Q: The target is a DUF3024 domain-containing protein from Alphaproteobacteria.

Target sequence: MYDLRMLYDETVARIEAFDDANGGGVGSYKNKGSCHLYLLETEAPIARLKPTGNGDEVRLGYWSHRRKWEDIDDMGGVVMPLDDALEFIANEAIFWTWT

Starting antibody Fv, each chain numbered sequentially: VH: QVQLQESGPGLVKPSETLSLTCAVSGYPSLKGVVFGWIRQPPGKGLEWIGSILANGNTNYNPSLKSRVTISVDTSKNQFSLKLSSVTAADTAVYYCAGGLIFKPGSLNWGQGTLVTVSS VL: QSVLTQPPSVSAAPGQKVTISCSGSSSNVNLAGVSWYQQLPGTAPKKLIYDVKYRPSGIPDRFSGSKSGTSATLGITGLQTGDEADYYCGTLDSNKNLVFGGGTKLEIK

Predicted structure:
């Protein structure tokens, strides 16, 4: 019996499109409703994108020195639309600490 | 040394717009900082108003969102608060604050400014 | 009424210790990443503890934090008269809005 449904996730597809446009090398996976970005070559963690439920808005998380995903908590944290979040991650050195 | 300093009128009439500016210094770059506003009515607790990043992205307290605008001017190292249609309930000490995104213990507060809403 | 509940006040003598509790008043608050703030009379708040138990640079180790279940605790040992202040817990709610407790006044007697 075939499952003919293509498992499409718009968020993952948009992340892949952004990565392809920016030289590639970033993978993503979903866990408990969040998208986790990692470097394909080394599997180093980059960022976590947690949907807020408001449109395509995501809350950013990072991989901490405690070896776990953590939210940014000051001032309600860092929240923005998905494409803005991807651009922010690409340009902020903190997200590339483990790479 | 990071410093944040609020400025603006200390008296605002009901139904008008409360407008404050925060001058920021001491960060090597504004890009890695989350900025925000918190208020405290006299004798009461703290209430988060909202936040902004240097790229202009904002996050607002839902209870205030319909009346709040936070803006940033990176060329002047300033960010601002506008709160429209004020009432006496908006009388409070208003604080600006900033924290490094990658350093959770780095939150710095301004000294605060009292804004009174009165006829 | 705050979504985070703190006792309105606590008191102790110099040199003693106190604890200040912070508990969620609804299922929307889990206290993950809870922070503690000290507000001395007439001043802005200052972060004492972040992410449950970590101290920012410059905060002495007589300030401590812990969490158990749905309750977080600030501990202060070796109390000094300069510790007389209001203390607030703060955390993100389930919608990731920053919420604060109602505050606890510490009196040094």
């Amino acid at each position: 019996m075939y499952d003919l449904r293509m498992l499409y996730d718009e968020t993952v597809a948009r992340i892949e499109a952004f990565d392809d446009a920016n030289g590639g090398g970033v993978g993503s996976y979903k866990n408990k409703g969040s998208c986790h970005l990692y470097l394909l070559e080394t599997e180093a963690p980059i960022a976590r994108l947690k949907p807020t439920g408001n449109g395509d808005e995501v809350r950013l998380g990072y991989w901490s020195h405690r070896r776990k995903w953590e939210d940014i908590d000051d001032m309600g944290g860092v929240v923005m639309p998905l494409d803005d979040a991807l651009e922010f991650i690409a340009n902020e050195a903190i997200f590339w600490t483990w790479t | 040394q990071v410093q944040l300093q609020e400025s603006g009128p200390g008296l605002v009439k009901p139904s008008e717009t409360l407008s404050l500016t925060c001058a920021v210094s001491g960060y090597p770059s504004l890009k890695g900082v989350v900025f925000g506003w918190i208020r405290q009515p006299p004798g009461k607790g703290l209430e988060w108003i909202g936040s902004i990043l240097a790229n202009g992205n904002t996050n607002y307290n839902p209870s205030l969102k319909s009346r709040v605008t936070i803006s940033v001017d990176t060329s002047k190292n300033q960010f601002s608060l506008k709160l429209s249609s004020v009432t006496a309930a908006d009388t409070a000490v208003y604080y600006c604050a900033g924290g490094l995104i990658f350093k959770p213990g780095s939150l710095n507060w301004g000294q605060g400014t009292l804004v009174t809403v009165s006829s | 009424q705050s979504v985070l509940t703190q006792p309105p006040s606590v008191s102790a003598a110099p040199g003693q210790k106190v604890t200040i509790s912070c508990s969620g008043s609804s299922s929307n608050v889990n206290l993950a990443g809870v922070s503690w703030y000290q507000q001395l009379p007439g001043t802005a708040p200052k972060k004492l503890i972040y992410d449950v138990k970590y101290r920012p640079s410059g905060i002495p180790d007589r300030f401590s934090g812990s969490k158990s279940g749905t309750s977080a605790t600030l501990g202060i040992t070796g109390l000094q008269t300069g510790d007389e202040a209001d203390y607030y817990c703060g955390t993100l709610d389930s919608n990731k809005n920053l919420v604060f407790g109602g505050g606890t006044k510490l009196e040094i007697k």

The structures and binding effects discussed here come from computation, not measurement.

I need a binder at least as good as the parent. Does heavy L107->I clear that bar?

A: No, it is predicted to fall far short. Heavy L107, in CDR-H3, rests against target D74 and M75, and the mutant has no reliable docking. Isoleucine is equally greasy but branches nearer the backbone, so shape probably matters here.

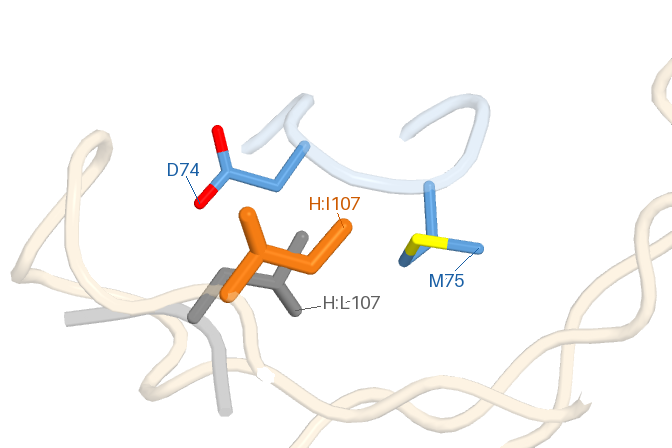
Heavy L107->I beside target D74 and M75, with the old side chain gray, the new one orange and target residues blue. Throughout, dashed lines are the polar contacts of just the one model drawn; the description keeps to bonds found in a majority of the models.

Q: Which way does heavy N59->V move binding?

A: Sharply downward, in the prediction. Heavy N59, in CDR-H2, hydrogen-bonds to the backbone of target G76. Valine's side chain cannot do that, which may explain why no convincing complex emerges.

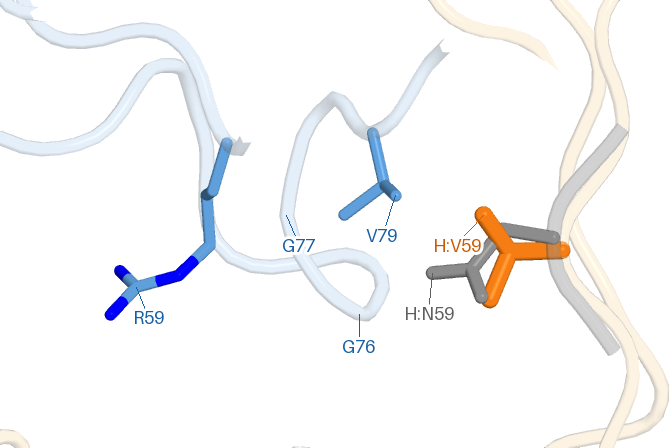
Heavy N59->V with target R59, G76, G77 and V79.

Q: Would the antibody bind better or worse after light D51->Y?

A: Much worse, the model suggests. Light D51, in CDR-L2, forms a salt bridge with target R66, though it also lies near the like-charged target E70. Tyrosine removes the charge and adds bulk, and the mutant's placement becomes uncertain.

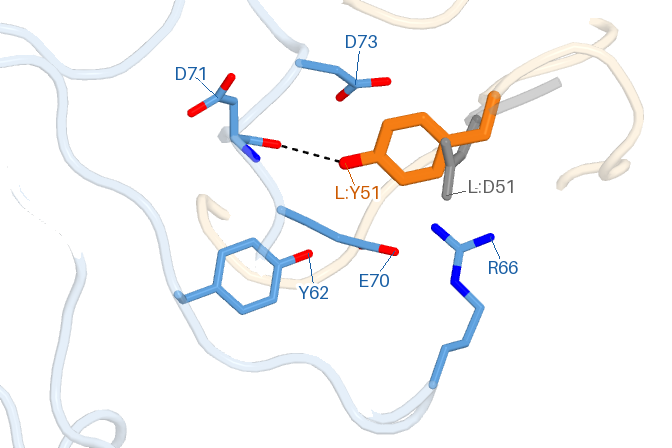
Light D51->Y with target Y62, R66, E70, D71 and D73.

Q: True or false: heavy I101->V makes a weaker binder.

A: True, it is expected to be far weaker. Heavy I101, in CDR-H3, lies against target I72 and V78. Valine is a carbon shorter and presumably underfills this hydrophobic patch; no dependable pose is found.

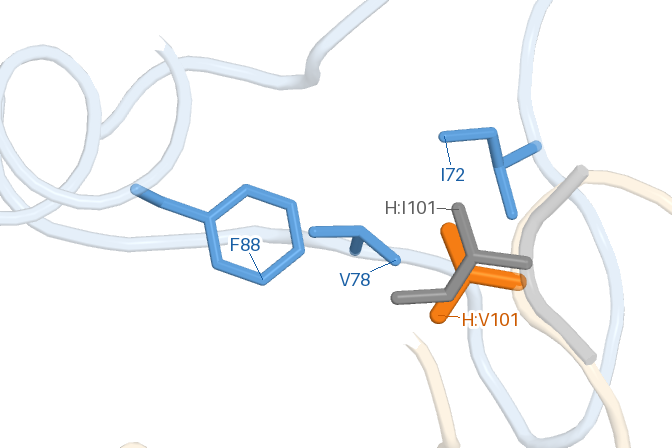
Heavy I101->V with target I72, V78 and F88.

Q: Good or bad for binding: heavy I101->F?

A: Very good, by prediction. Phenylalanine keeps target I72 and V78 and also reaches F88, so the larger ring seems to fill the patch more fully. Elsewhere, heavy N59 switches its backbone hydrogen bond from target G76 to V79, heavy S51 loses its bond to target M75, and heavy V34 leaves target D74. This mutant becomes the parent.

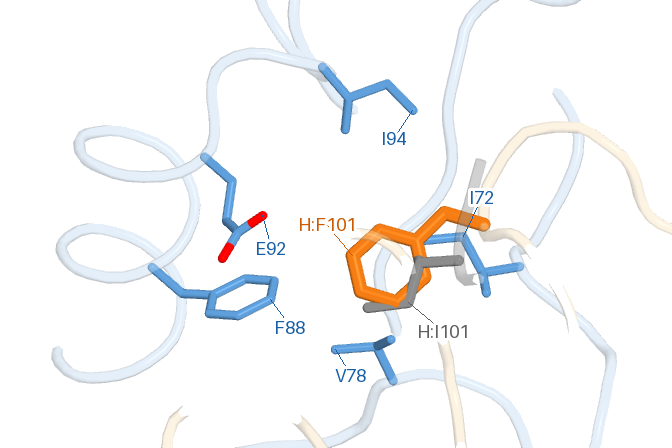
Heavy I101->F with target I72, V78, F88, E92 and I94.

Q: Does heavy S51->T at least match the new parent?

A: No, its predicted binding is far poorer. Heavy S51, in CDR-H2, only grazes target M75 in the parent, yet the mutant cannot be placed with confidence. Threonine's extra methyl might crowd the site, but so faint a contact leaves the cause open.

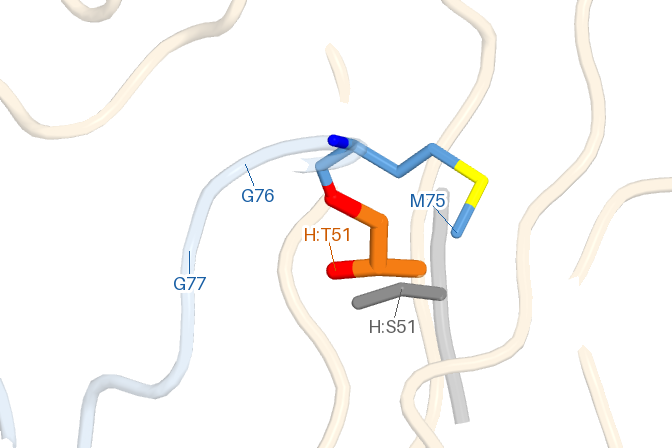
Heavy S51->T with target M75, G76 and G77.

Q: In which direction does heavy L107->H shift binding?

A: Steeply downward, as modelled. A polar ring replaces the leucine lying against target D74 and M75, and no trustworthy pose remains. Together with the isoleucine result, this suggests a need for leucine's particular shape as well as its hydrophobicity.

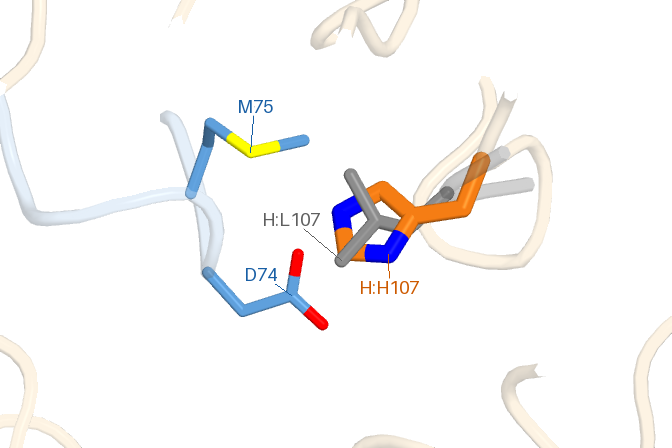
Heavy L107->H with target D74 and M75.

Q: Better or worse after heavy F101->P?

A: Far worse, according to the prediction. The ring covering target I72, V78 and F88 is gone, and the docking becomes unreliable. Like valine, proline is probably too small, and it may also bend CDR-H3.

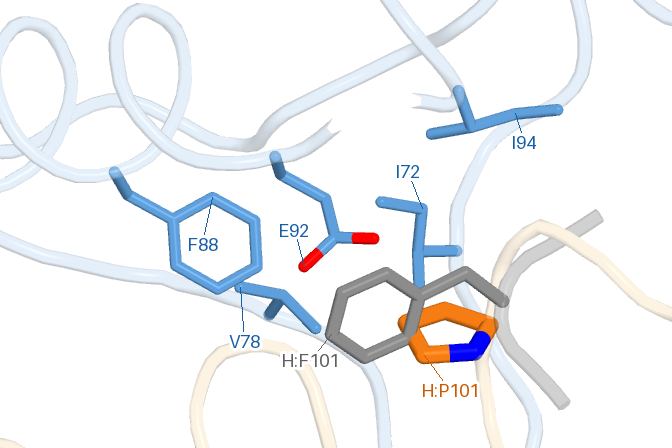
Heavy F101->P with target I72, V78, F88, E92 and I94.

Q: True or false: heavy L53->I weakens binding.

A: False, predicted binding strengthens. Both side chains at this CDR-H2 position touch target V78 and F88, so any improvement in fit is subtle. Nearby, heavy W48 and S51 regain hydrogen bonds to the backbone of target M75, and heavy W48 meets target G76. Heavy V34 loses target M75, and heavy N59 its bond to target V79. Isoleucine may seat the loop better, and it is carried forward.

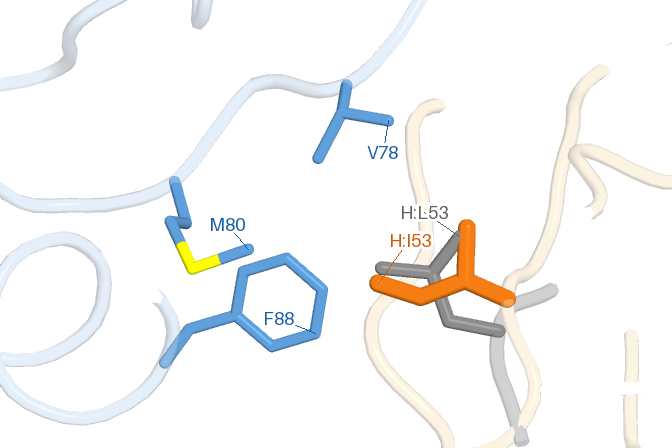
Heavy L53->I with target V78, M80 and F88.

Q: Is heavy F35->L good or bad for binding?

A: Neither, in the model. Heavy F35, in CDR-H1, merely brushes target M75, and leucine makes no consistent contact, so there seems little to lose. The parent keeps phenylalanine.

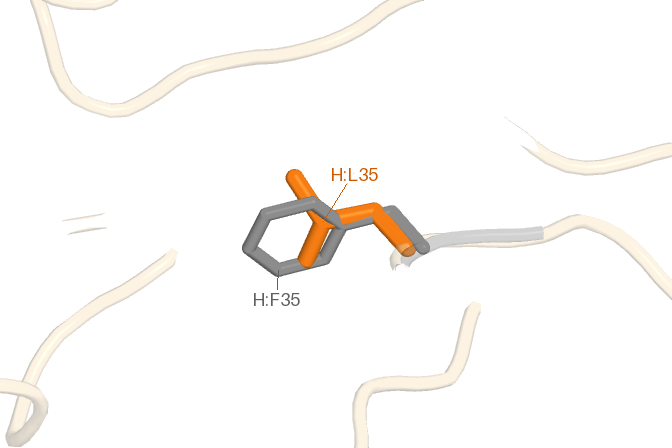
Heavy F35->L, with no target residue near enough to be drawn.

Q: Does heavy I53->M hold up to the parent?

A: No, it is computed to fall well behind. Heavy I53 sits against target V78 and F88, whereas the methionine mutant finds no clear binding mode. Since leucine also docks, the site appears to prefer a compact, branched side chain over a long, flexible one.

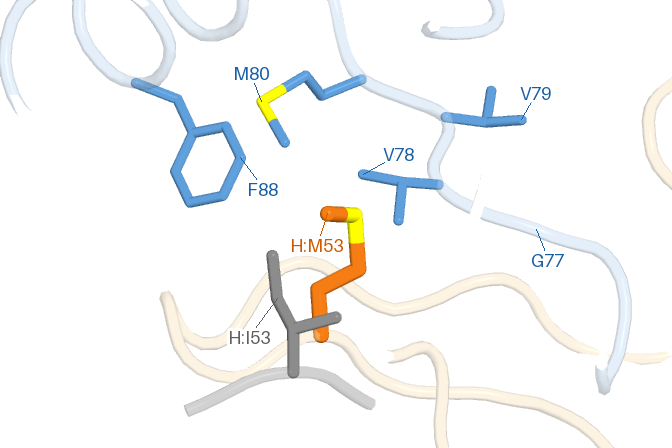
Heavy I53->M, overlaid on the parent's pose, with target G77, V78, V79, M80 and F88.

Q: What direction does binding take with light Y54->M?

A: No real change is predicted. Tyrosine and methionine both lie against target R66 from this CDR-L2 position, so the aromatic ring looks dispensable. Heavy N59 loses a hydrogen bond to the backbone of target G76, at no evident cost. The parent is unchanged.

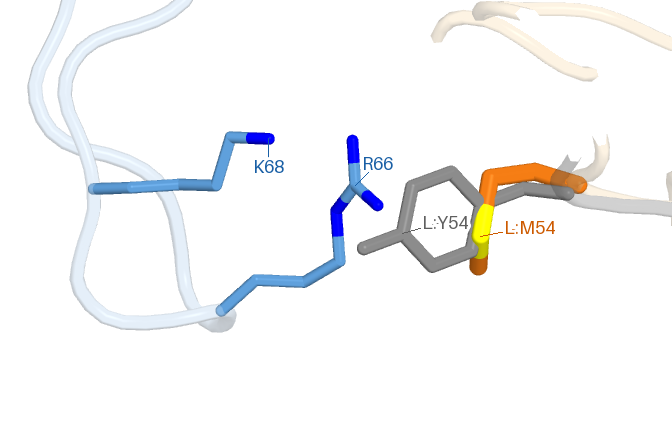
Light Y54->M with target R66 and K68.

Q: Would light D51->I bind better or worse?

A: Much worse, by the model's account. In this parent, light D51 forms salt bridges with target R66 and K68, while isoleucine holds no lasting contact. Tyrosine fares badly too, so the negative charge probably gains more from those basic residues than it loses near target E70.

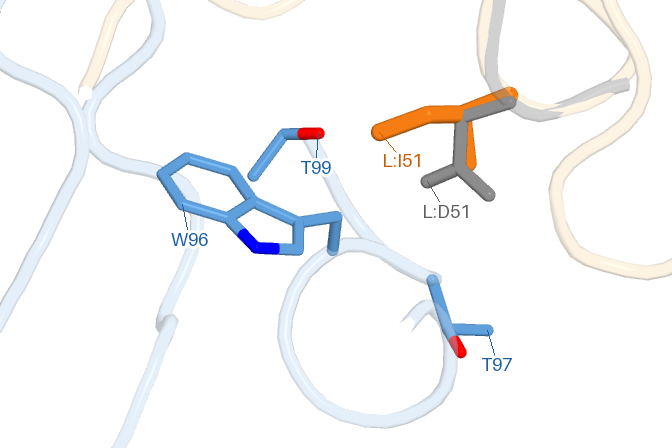
Light D51->I, with the parent overlaid on the mutant's pose and target W96, T97 and T99 drawn.

Q: True or false: heavy G99->R makes the antibody a weaker binder.

A: True, much weaker in the prediction. Heavy G99, in CDR-H3, scarcely meets target D74. Arginine forms salt bridges with target D73 and D74 and presses against I72 and M75, but the pose moves. Heavy I38 loses target M75, heavy I53 loses target V78, and heavy N55 loses target F88. The new charge pairs apparently cannot pay for the disrupted packing.

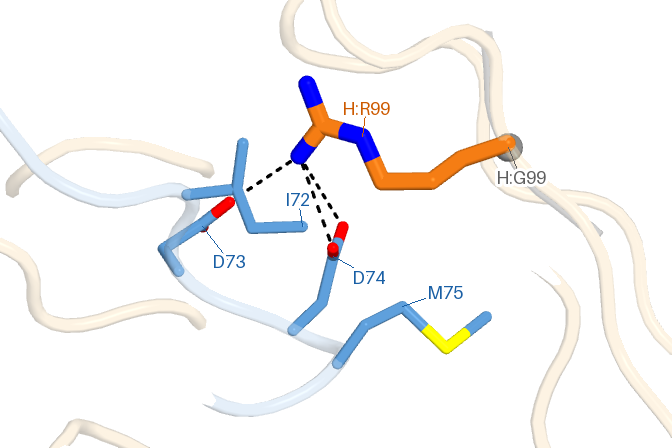
Heavy G99->R, with the parent overlaid on the mutant's pose and target I72, D73, D74 and M75 drawn.

Q: Good or bad: heavy N57->S?

A: Bad, the prediction says, though less drastically. Heavy N57, in CDR-H2, hydrogen-bonds to the backbone of target V79 and leans on M80. Serine, probably too short, loses the bond and hardly reaches target M80.

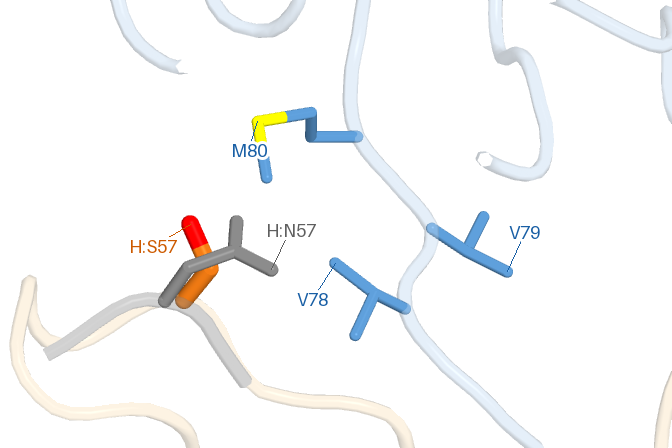
Heavy N57->S with target V78, V79 and M80.

Q: Is light L92->Y at least as good as the parent?

A: Yes, and it is predicted to surpass it. Light L92, in CDR-L3, contacts target R59 and G76. Tyrosine keeps target R59 and adds hydrogen bonds to K50 and D71, so a ring with a polar tip seems to suit this charged surface.

Light K47 also gains a salt bridge with target D73, light N97 takes over contact with target G76 as heavy W48 leaves it, and heavy N59 shifts its bond from target G76 to V79. Heavy S51 loses its bond to target M75. This mutant is the new parent.

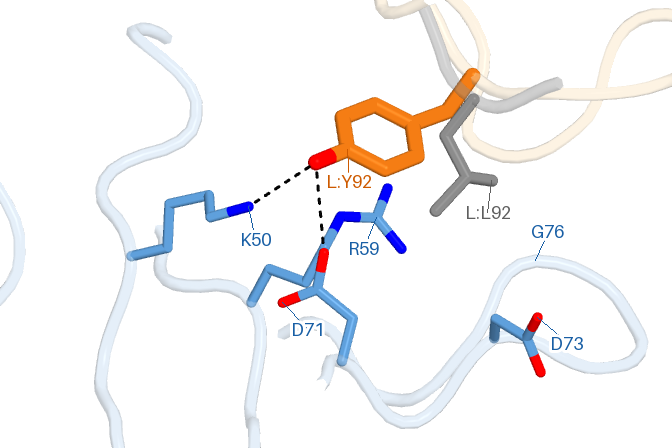
Light L92->Y with target K50, R59, D71, D73 and G76.

Q: Which way does binding go with heavy V34->Y?

A: Far downward, as computed. Heavy V34, in CDR-H1, touches target M75 in this parent, and the mutant has no credible docking. Tyrosine is likely too bulky for the closely packed space around that methionine, so valine stays.

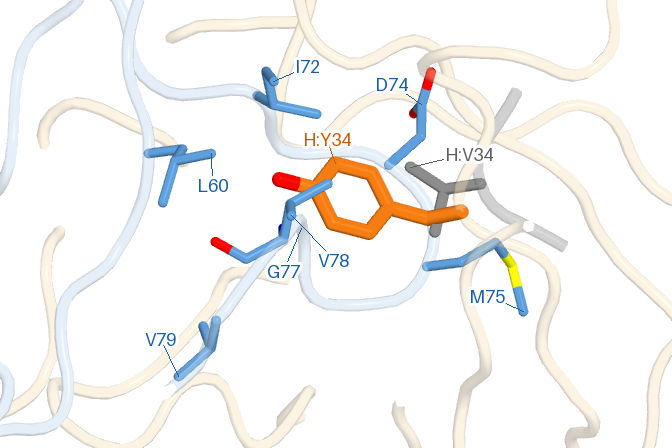
Heavy V34->Y, overlaid on the parent's pose, with target L60, I72, D74, M75, G77, V78 and V79.

Q: Which design is best overall?

A: The one combining heavy I101->F, heavy L53->I and light L92->Y. It is predicted to bind far better than the starting antibody, with a confidently modelled interface.

Final sequences: VH: QVQLQESGPGLVKPSETLSLTCAVSGYPSLKGVVFGWIRQPPGKGLEWIGSIIANGNTNYNPSLKSRVTISVDTSKNQFSLKLSSVTAADTAVYYCAGGLFFKPGSLNWGQGTLVTVSS VL: QSVLTQPPSVSAAPGQKVTISCSGSSSNVNLAGVSWYQQLPGTAPKKLIYDVKYRPSGIPDRFSGSKSGTSATLGITGLQTGDEADYYCGTYDSNKNLVFGGGTKLEIK

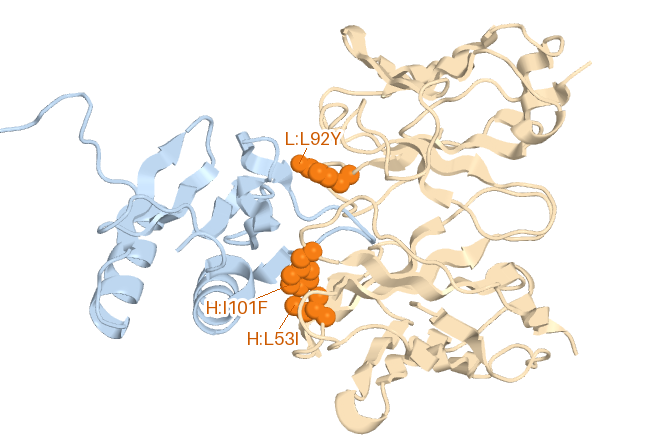
The final complex, with the target pale blue, the antibody pale orange and the side chains that differ from the start as orange spheres.

Q: What does this target want from a binder?

A: The predictions favor a snug, largely hydrophobic pocket for target M75, lined by heavy V34, I38, W48, S51, A97 and L107 and light L98. Leucine is preferred at heavy 107, and small side chains at heavy 34 and 51. The patch of target I72, V78 and F88 is best served by a large aromatic at heavy 101 and a compact, branched residue at heavy 53, while heavy F102 covers target Y62, I94 and F95.

Around that core, they favor asparagines at heavy 57 and 59, along target V79 and M80, and well-placed polar partners on the light chain. Light D51 pairs with target R66 and K68, light K47 with target D73 and D74, and light Y92 with target K50 and D71. Heavy 35 and light 54 each tolerate the replacement tried.

The changes to avoid, on these predictions, are crowding target M75, shrinking heavy 101, removing the charge at light 51, and forcing in a long side chain at heavy 99, even one that makes salt bridges.